# Side-chain changes in a nanobody designed against a Rhizobium GntR regulator

The target is a DNA-binding transcriptional regulator of the GntR family, from Rhizobium.

Target sequence: MRTHLEVVHALSDLLRRLRLRPPSQIRFRTIANTPTTVKFSRHELLNALYALEYEGVIALHNDHSFSVLKPSSAI

Starting nanobody, numbered sequentially along its chain: QVQLQESGGGLVQPGGSLRLSCIASGRTFSISFMGWFRQVPGKERTFVSGIEWSDGSTYYVNSVKGRFTISRDRAKNTVYLQMNSLKPEDTAVYYCAASLGGDIIFYWGQGTQVTVSS

Predicted complex (target, then binder):
Amino acid sequence: MRTHLEVVHALSDLLRRLRLRPPSQIRFRTIANTPTTVKFSRHELLNALYALEYEGVIALHNDHSFSVLKPSSAI
Amino acid sequence: QVQLQESGGGLVQPGGSLRLSCIASGRTFSISFMGWFRQVPGKERTFVSGIEWSDGSTYYVNSVKGRFTISRDRAKNTVYLQMNSLKPEDTAVYYCAASLGGDIIFYWGQGTQVTVSS
Repeated sequence: MRTHLEVVHALSDLLRRLRLRPPSQIRFRTIANTPTTVKFSRHELLNALYALEYEGVIALHNDHSFSVLKPSSAI
Repeated sequence: QVQLQESGGGLVQPGGSLRLSCIASGRTFSISFMGWFRQVPGKERTFVSGIEWSDGSTYYVNSVKGRFTISRDRAKNTVYLQMNSLKPEDTAVYYCAASLGGDIIFYWGQGTQVTVSS
């Protein structure tokens, strides 16, 4: 069983470890098919992405991608 | 630092069965997850099934639930995919994937072709 906070934490850790330089655009599928994320459902991941957007960490786009707005040190 | 070798692919009729195997070598003591992805020409590689190495928890994409069974033999560093009730839409190159503990990427095998046709 997964909690929303657990999924948000896992996704934040993944984004931090990717060491992306803002602004970096990433497709949803790229972050969905990693060892840490492959076990989460699409809905769980989307909900976590919405939470990260609310916090200003990412900006969602309408083409199934998002931009990372914070450096790895601030995530 | 992990090498993966798939086997067991082939040509099979709809409704038939195949068993894929993937043997890991190299730094196998750190394996945390192994599984299978598949790819149809012109499309992206997609997740099929996986297994957590330590506790044996299994995961499946919805389209294969009830038909495919993943299992592992930790002593042989091998993961298996038993594929039953095969359909033409299961036709793809199947890739073994493994991660080491702490990794955010998969190591990949060379792929094995599975073809389901009458």

Every structure and outcome below comes from computational prediction of the interface, and none has been measured.

## 1. Mutant p.Gly102Val

Binder Gly102, in CDR3, makes a backbone hydrogen bond to Arg17 in a target helix. Per the model, p.Gly102Val probably leaves recognition of the target intact. Valine keeps the bond and adds no contact, so its side chain appears tolerated but idle. The starting design remains the parent sequence, the best so far and the basis for the next change.

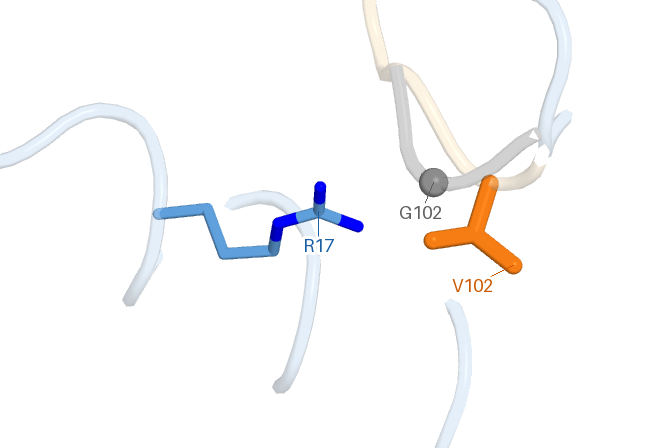
The p.Gly102Val change beside target Arg17, with the old side chain gray, the new one orange and target residues blue. Only one of the repeated predictions is pictured each time, with dashes for its possible hydrogen bonds; the text follows the consensus of the predictions, so the two can differ.

## 2. Mutant p.Ser99Phe

Ser99, also in the binder's CDR3, rests against Pro35 in a target loop. Carrying p.Ser99Phe, the nanobody is predicted to be a far weaker binder than the parent sequence. The model cannot place the mutant reliably on the target, probably because a space that fits serine has no room for an aromatic ring. Serine stays.

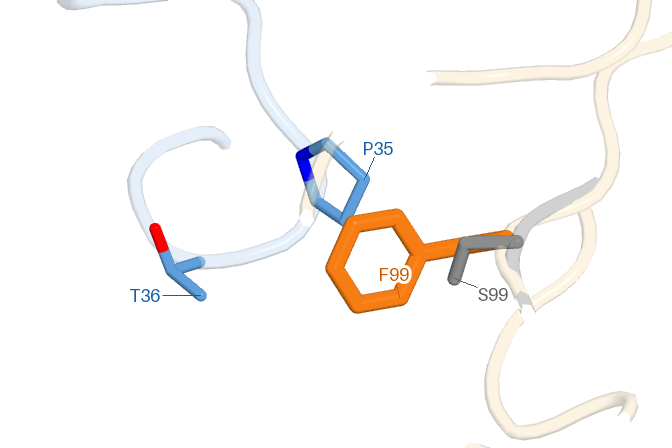
The p.Ser99Phe mutant laid onto the earlier pose, with target Pro35 and Thr36.

## 3. Mutant p.Gly102Asp

Binder Gly102 holds target Arg17 through its backbone alone. With p.Gly102Asp under evaluation, the result is a predicted tighter binder than the parent sequence. Aspartate preserves the hydrogen bond and adds a salt bridge to the same arginine, a pairing of opposite charges that may contribute to the gain. This mutant becomes the parent sequence.

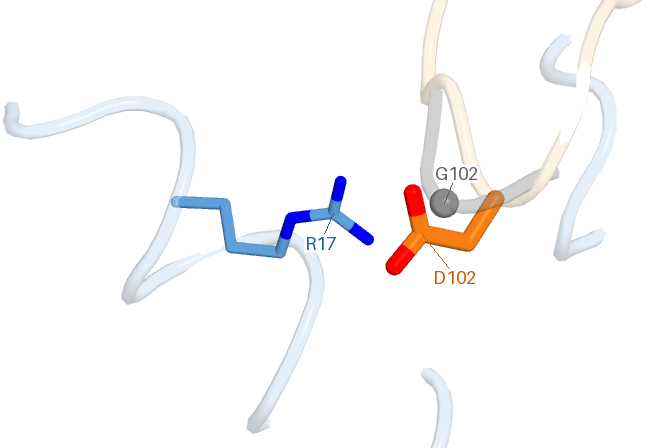
The p.Gly102Asp change beside target Arg17.

## 4. Mutant p.Asp102Ser

The binder's Asp102 now meets target Arg17 with both a hydrogen bond and a salt bridge. Once p.Asp102Ser is made, the binder is expected to grip about as tightly as the parent sequence does. Serine retains the backbone bond without the salt bridge, which suggests that the charge pair is dispensable and a small polar residue can serve here. Aspartate is kept.

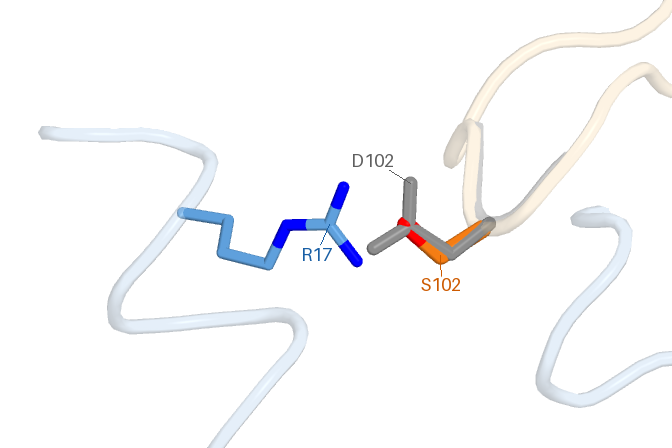
The p.Asp102Ser change beside target Arg17.

## 5. Mutant p.Tyr59Lys

Tyr59, in the binder's CDR2, lies against Lys39 of the target loop. Carrying p.Tyr59Lys, the binder is predicted to attach less firmly. The new lysine still contacts Lys39, but it brings a positive charge close to target Arg2. Repulsion is a likely cause, perhaps together with the loss of the ring's broad surface. Tyrosine is retained.

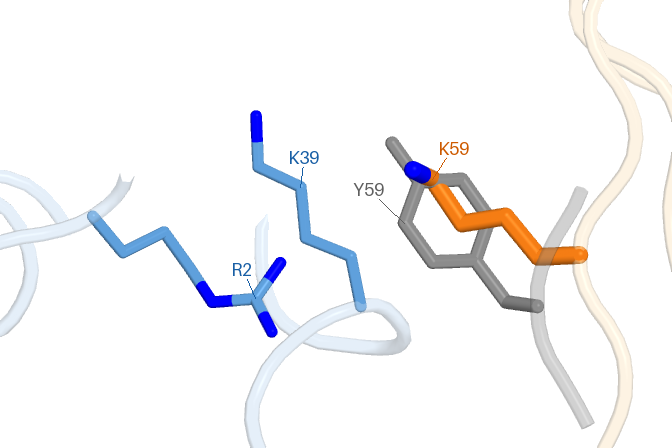
The p.Tyr59Lys change with target Arg2 and Lys39.

## 6. Mutant p.Asp103Thr

Asp103, in CDR3 of the binder, only grazes target Arg17, Pro35 and Thr36. Per the model, p.Asp103Thr probably impairs recognition of the target. Threonine brushes the same residues, so the contacts do not explain the loss. Aspartate may help through longer-range attraction to Arg17, or by shaping CDR3, and it stays in the parent sequence.

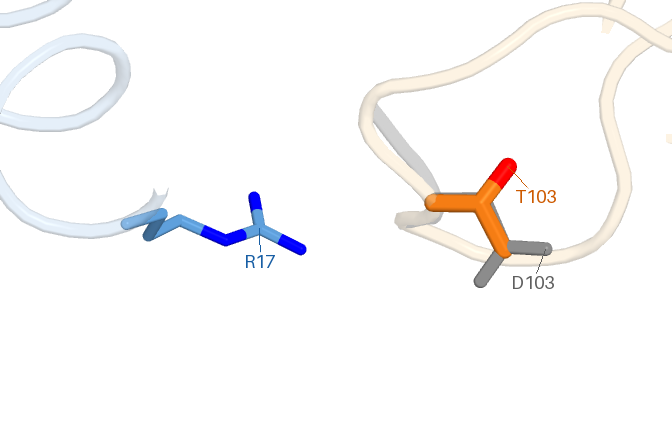
The p.Asp103Thr change near target Arg17.

## 7. Mutant p.Phe106Ser

The binder's CDR3 residue Phe106 spreads its ring over Asn33, Thr34, Pro35 and Val38 of the target loop. Carrying p.Phe106Ser, the nanobody is modelled as a much weaker binder than the parent sequence. No dependable bound arrangement emerges. A small hydroxyl side chain presumably cannot replace the nonpolar surface that covers this loop, and the change is discarded.

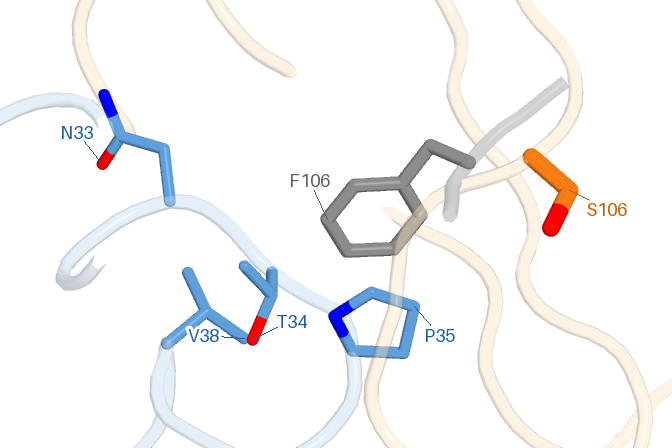
The p.Phe106Ser mutant laid onto the earlier pose, with target Asn33, Thr34, Pro35 and Val38.

## 8. Mutant p.Phe106Pro

The next change, p.Phe106Pro, replaces the same binder ring on the target loop from Asn33 to Val38. The resulting binder is predicted to be far looser than the parent sequence, and its position on the target is uncertain. Proline is largely nonpolar, but it is short and constrains the backbone, so the site seems to need reach as well as hydrophobicity. Phenylalanine remains.

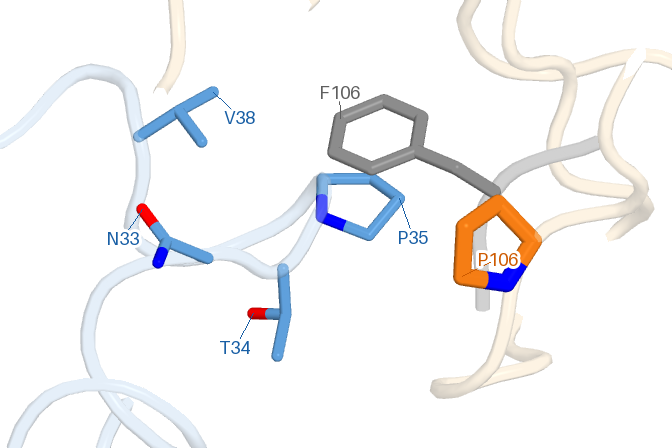
The p.Phe106Pro change with target Asn33, Thr34, Pro35 and Val38.

## 9. Mutant p.Glu52Asp

Binder Glu52, in CDR2, forms a salt bridge with target Lys39 in the starting design but only skims it in the present parent sequence. Once p.Glu52Asp is made, the computed grip is about as tight as before. The shorter acid also skims Lys39, while the salt bridge from binder Asp102 to target Arg17 disappears. Either acid seems acceptable, and glutamate is kept.

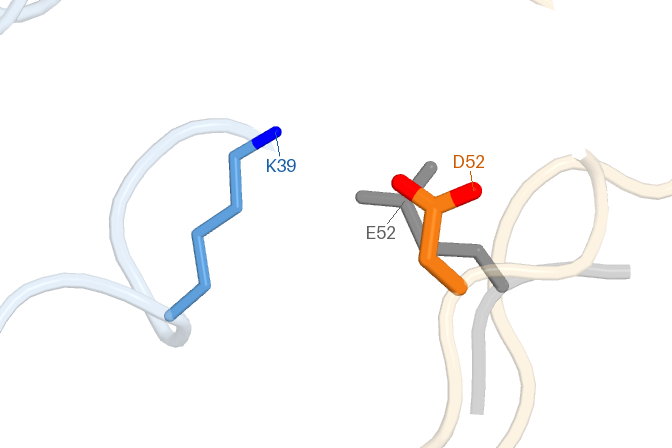
The p.Glu52Asp change near target Lys39.

## 10. Mutant p.Ile105Asp

Ile105, in the binder's CDR3, makes only glancing contact with target Pro35. Carrying p.Ile105Asp, the binder is expected to attach with about equal firmness. Aspartate is just as peripheral to Pro35. Since a charged residue can stand in for a hydrophobic one, isoleucine probably contributes little here. The parent sequence is unchanged.

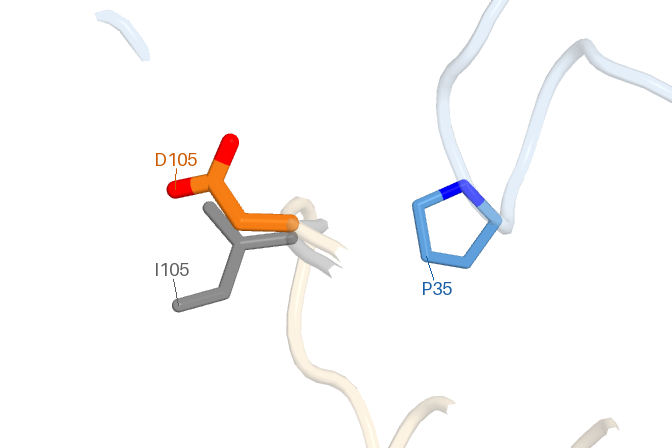
The p.Ile105Asp change near target Pro35.

## 11. Mutant p.Asp103His

Binder Asp103 sits at the fringe of target Arg17, Pro35 and Thr36. Per the model, p.Asp103His probably weakens recognition of the target. Histidine lightly touches Arg17 and Pro35 and no longer reaches Thr36. Like threonine, it removes a negative charge near the arginine, a plausible common cause that these faint contacts cannot establish. Aspartate stays.

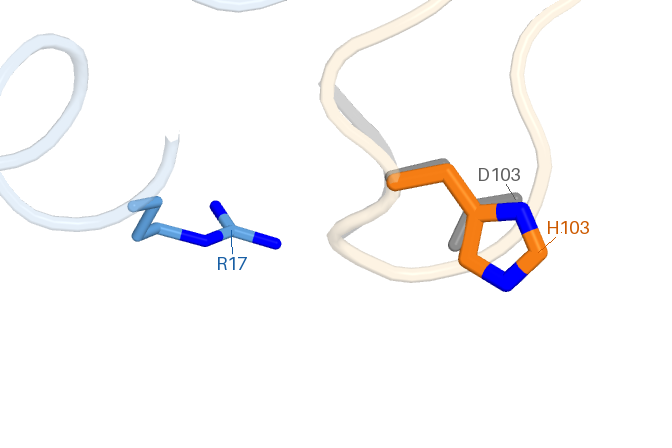
The p.Asp103His change near target Arg17.

## 12. Mutant p.Phe33Arg

Phe33, in the binder's CDR1, presses against target Val38. Carrying p.Phe33Arg, the nanobody is predicted to be a far weaker binder than the parent sequence. Arginine gives up Val38 and merely brushes target Pro35. A flexible, charged side chain is probably a poor substitute for a flat ring against valine's methyl groups, and the change is dropped.

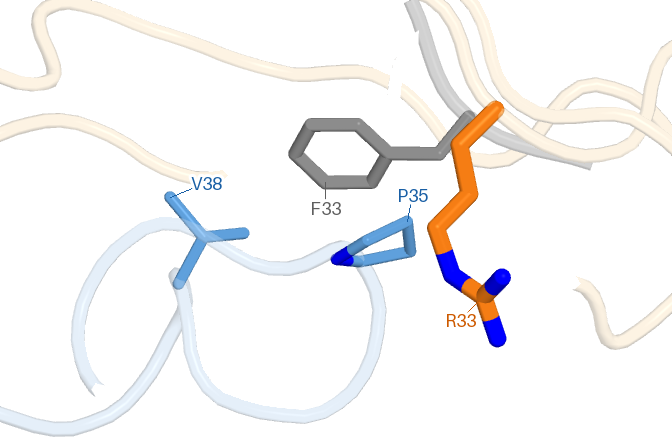
The p.Phe33Arg change with target Pro35 and Val38.

## 13. Mutant p.Ile105Trp

Binder Ile105 has no more than its slight contact with target Pro35. When p.Ile105Trp is evaluated, the result is a predicted tighter binder than the parent sequence. The large indole ring settles against target Leu18 and Thr30, both helical, and Thr34 in the loop. It seems to cover surface that neither isoleucine nor aspartate reaches, and the gain comes despite loss of the salt bridge between binder Asp102 and target Arg17. This mutant becomes the parent sequence.

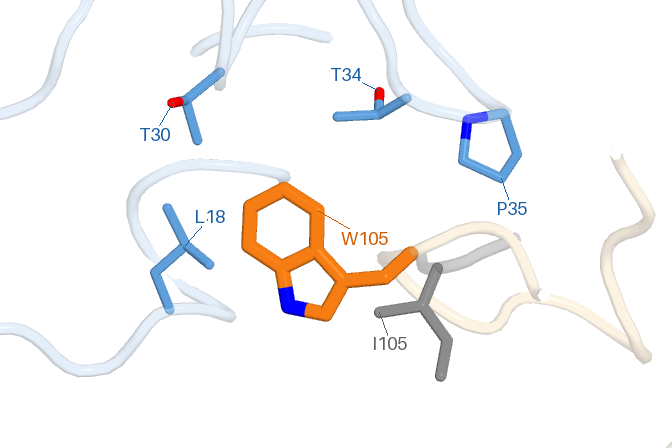
The p.Ile105Trp change with target Leu18, Thr30, Thr34 and Pro35.

## 14. Mutant p.Phe106Glu

With tryptophan as its neighbour, binder Phe106 still covers target Asn33, Thr34, Pro35 and Val38. Once p.Phe106Glu is made, the binder is expected to grip far more loosely than the parent sequence does. Glutamate finds no lasting contact, and the nanobody shifts on the target.

In the new position, binder Phe33 meets target Pro35, and binder Asp103 gains a salt bridge to target Arg17 and a hydrogen bond to Thr34. However, binder Asp102 and Ile104 lose their hold on Arg17, and Trp105 leaves target Leu18. The ring at 106 therefore appears to position the wider interface, and it is retained.

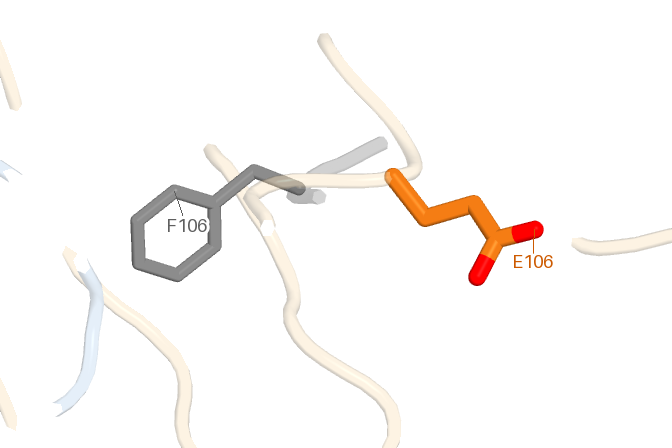
The p.Phe106Glu change, with the old binder laid onto the new pose and no target residue close enough to draw.

## 15. Mutant p.Ile104Thr

Ile104, in the binder's CDR3, nestles against the target helix at Arg17 and Leu18. Carrying p.Ile104Thr, the binder is predicted to attach less firmly. Threonine makes only faint contact with target Leu14, Arg17, Leu18, Thr34 and Pro35. It is branched like isoleucine but smaller and more polar, so it probably fills this hydrophobic site less well. Isoleucine stays.

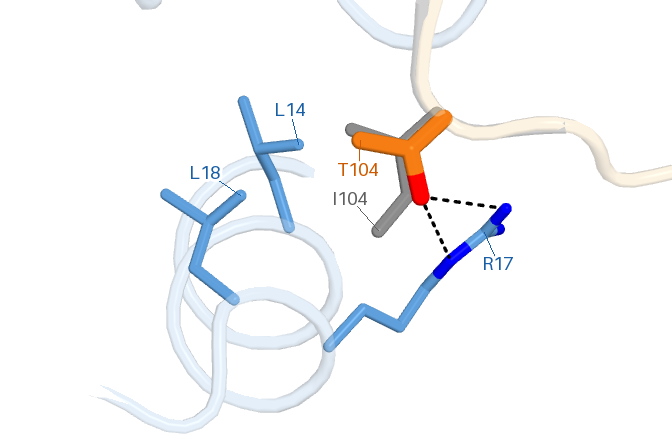
The p.Ile104Thr change with target Leu14, Arg17 and Leu18.

## 16. Mutant p.Ser99Gly

Binder Ser99 sits directly against target Pro35. Per the model, p.Ser99Gly probably enhances recognition of the target. Glycine only grazes the proline, so added contact here does not account for the gain. Given the result with phenylalanine, the position seems cramped, and removing the side chain may let the target loop seat better or CDR3 bend more easily. This mutant becomes the parent sequence.

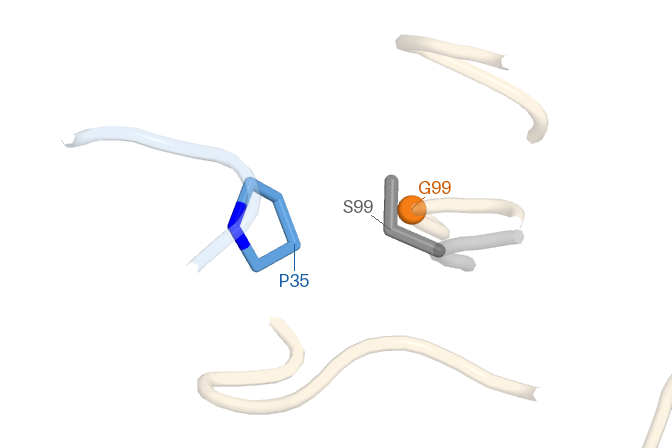
The p.Ser99Gly change beside target Pro35.

## 17. Mutant p.Asp102Glu

In the current parent sequence, binder Asp102 holds target Arg17 by the backbone hydrogen bond alone. Carrying p.Asp102Glu, the nanobody is computed to be a much weaker binder, and the model settles on no trustworthy complex. The charge is the same, so the extra length may be at fault, although there are no reliable contacts to confirm this. Aspartate remains.

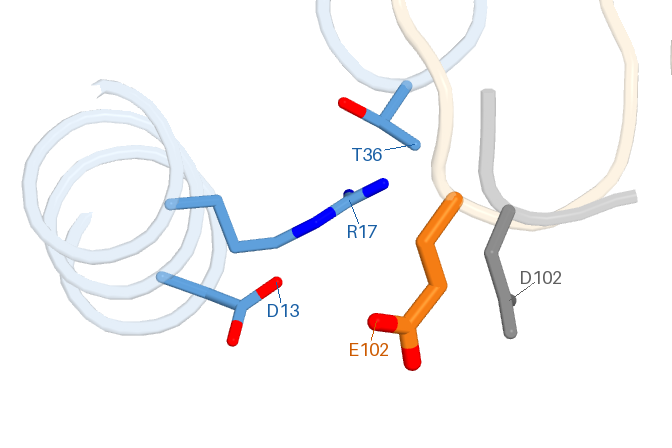
The p.Asp102Glu mutant laid onto the earlier pose, with target Asp13, Arg17 and Thr36.

## 18. Mutant p.Asp102Asn

The change p.Asp102Asn puts a neutral amide at the binder position whose backbone bonds to target Arg17. The resulting binder is predicted to be far looser than the parent sequence. Asparagine makes no persistent contact, the nanobody moves, and its framework residue Glu44 no longer lies against target Arg29.

Neither charge nor size alone explains this position, since neutral serine was tolerated and asparagine matches aspartate in size. Serine was tested before Trp105 and Gly99 arrived, so CDR3 may since have become less forgiving. Aspartate is kept.

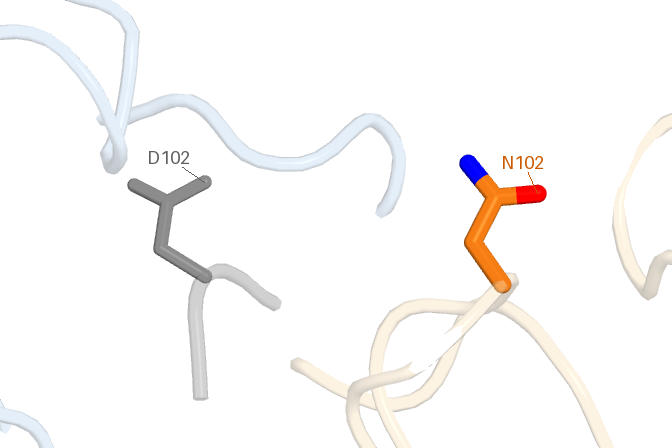
The p.Asp102Asn change, with the old binder laid onto the new pose and no target residue near enough to draw.

## 19. Mutant p.Phe33Met

Binder Phe33 continues to lean on target Val38. Once p.Phe33Met is made, the binder is expected to grip far more loosely than the parent sequence does. The mutant cannot be placed on the target with any certainty. Methionine is hydrophobic but, like arginine, flexible and without a ring, which suggests that phenylalanine's rigid shape matters. The change is not adopted.

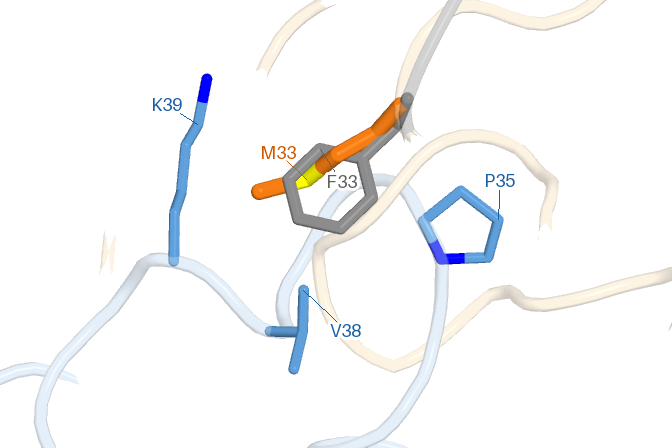
The p.Phe33Met mutant laid onto the earlier pose, with target Pro35, Val38 and Lys39.

## The best design

The best design carries p.Ser99Gly + p.Gly102Asp + p.Ile105Trp, all in CDR3. It is predicted to bind far better than the starting nanobody, and its interface is modelled with confidence.

Final sequence: QVQLQESGGGLVQPGGSLRLSCIASGRTFSISFMGWFRQVPGKERTFVSGIEWSDGSTYYVNSVKGRFTISRDRAKNTVYLQMNSLKPEDTAVYYCAAGLGDDIWFYWGQGTQVTVSS

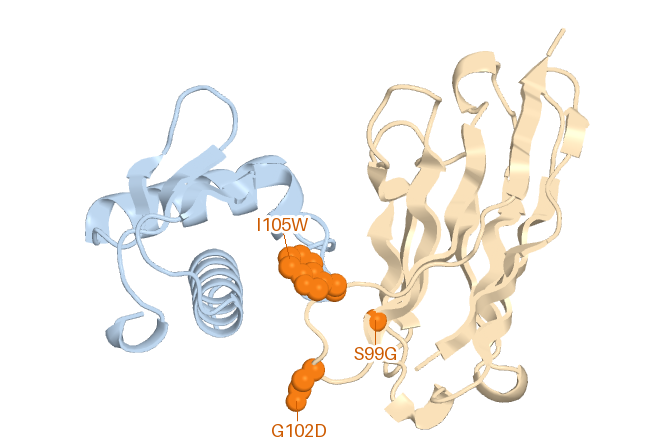
The whole final complex, with the target pale blue, the binder pale orange and the side chains that differ from the start as orange spheres.

## What this target wants from a binder

The predictions favor aromatic cover for the target loop from Asn33 to Val38. Binder Phe106 spans that loop and Phe33 meets Val38, and every replacement tried at either position brings a large predicted loss. Framework Phe37 and Phe47 add contacts with target Asn33 and Val38 respectively, though neither was varied. Beside target Pro35, binder position 99 does best as glycine and should not be bulky.

Around target Leu18, the predictions favor substantial hydrophobic side chains: isoleucine over threonine at binder position 104, and tryptophan at 105, where it also reaches target Thr30 and Thr34.

Near target Arg17, they favor aspartate at binder positions 102 and 103. The backbone hydrogen bond from 102 persists in the best design, whereas its salt bridge does not. Glutamate and asparagine are best avoided at 102 despite their resemblance to aspartate, as are threonine and histidine at 103.

Elsewhere, acids face the target's basic residues, with binder Glu52 paired to Lys39 and the untested Glu44 to Arg29. Aspartate also serves at 52. At binder position 59, the predictions favor tyrosine against target Lys39, and argue against a lysine that brings positive charge near target Arg2.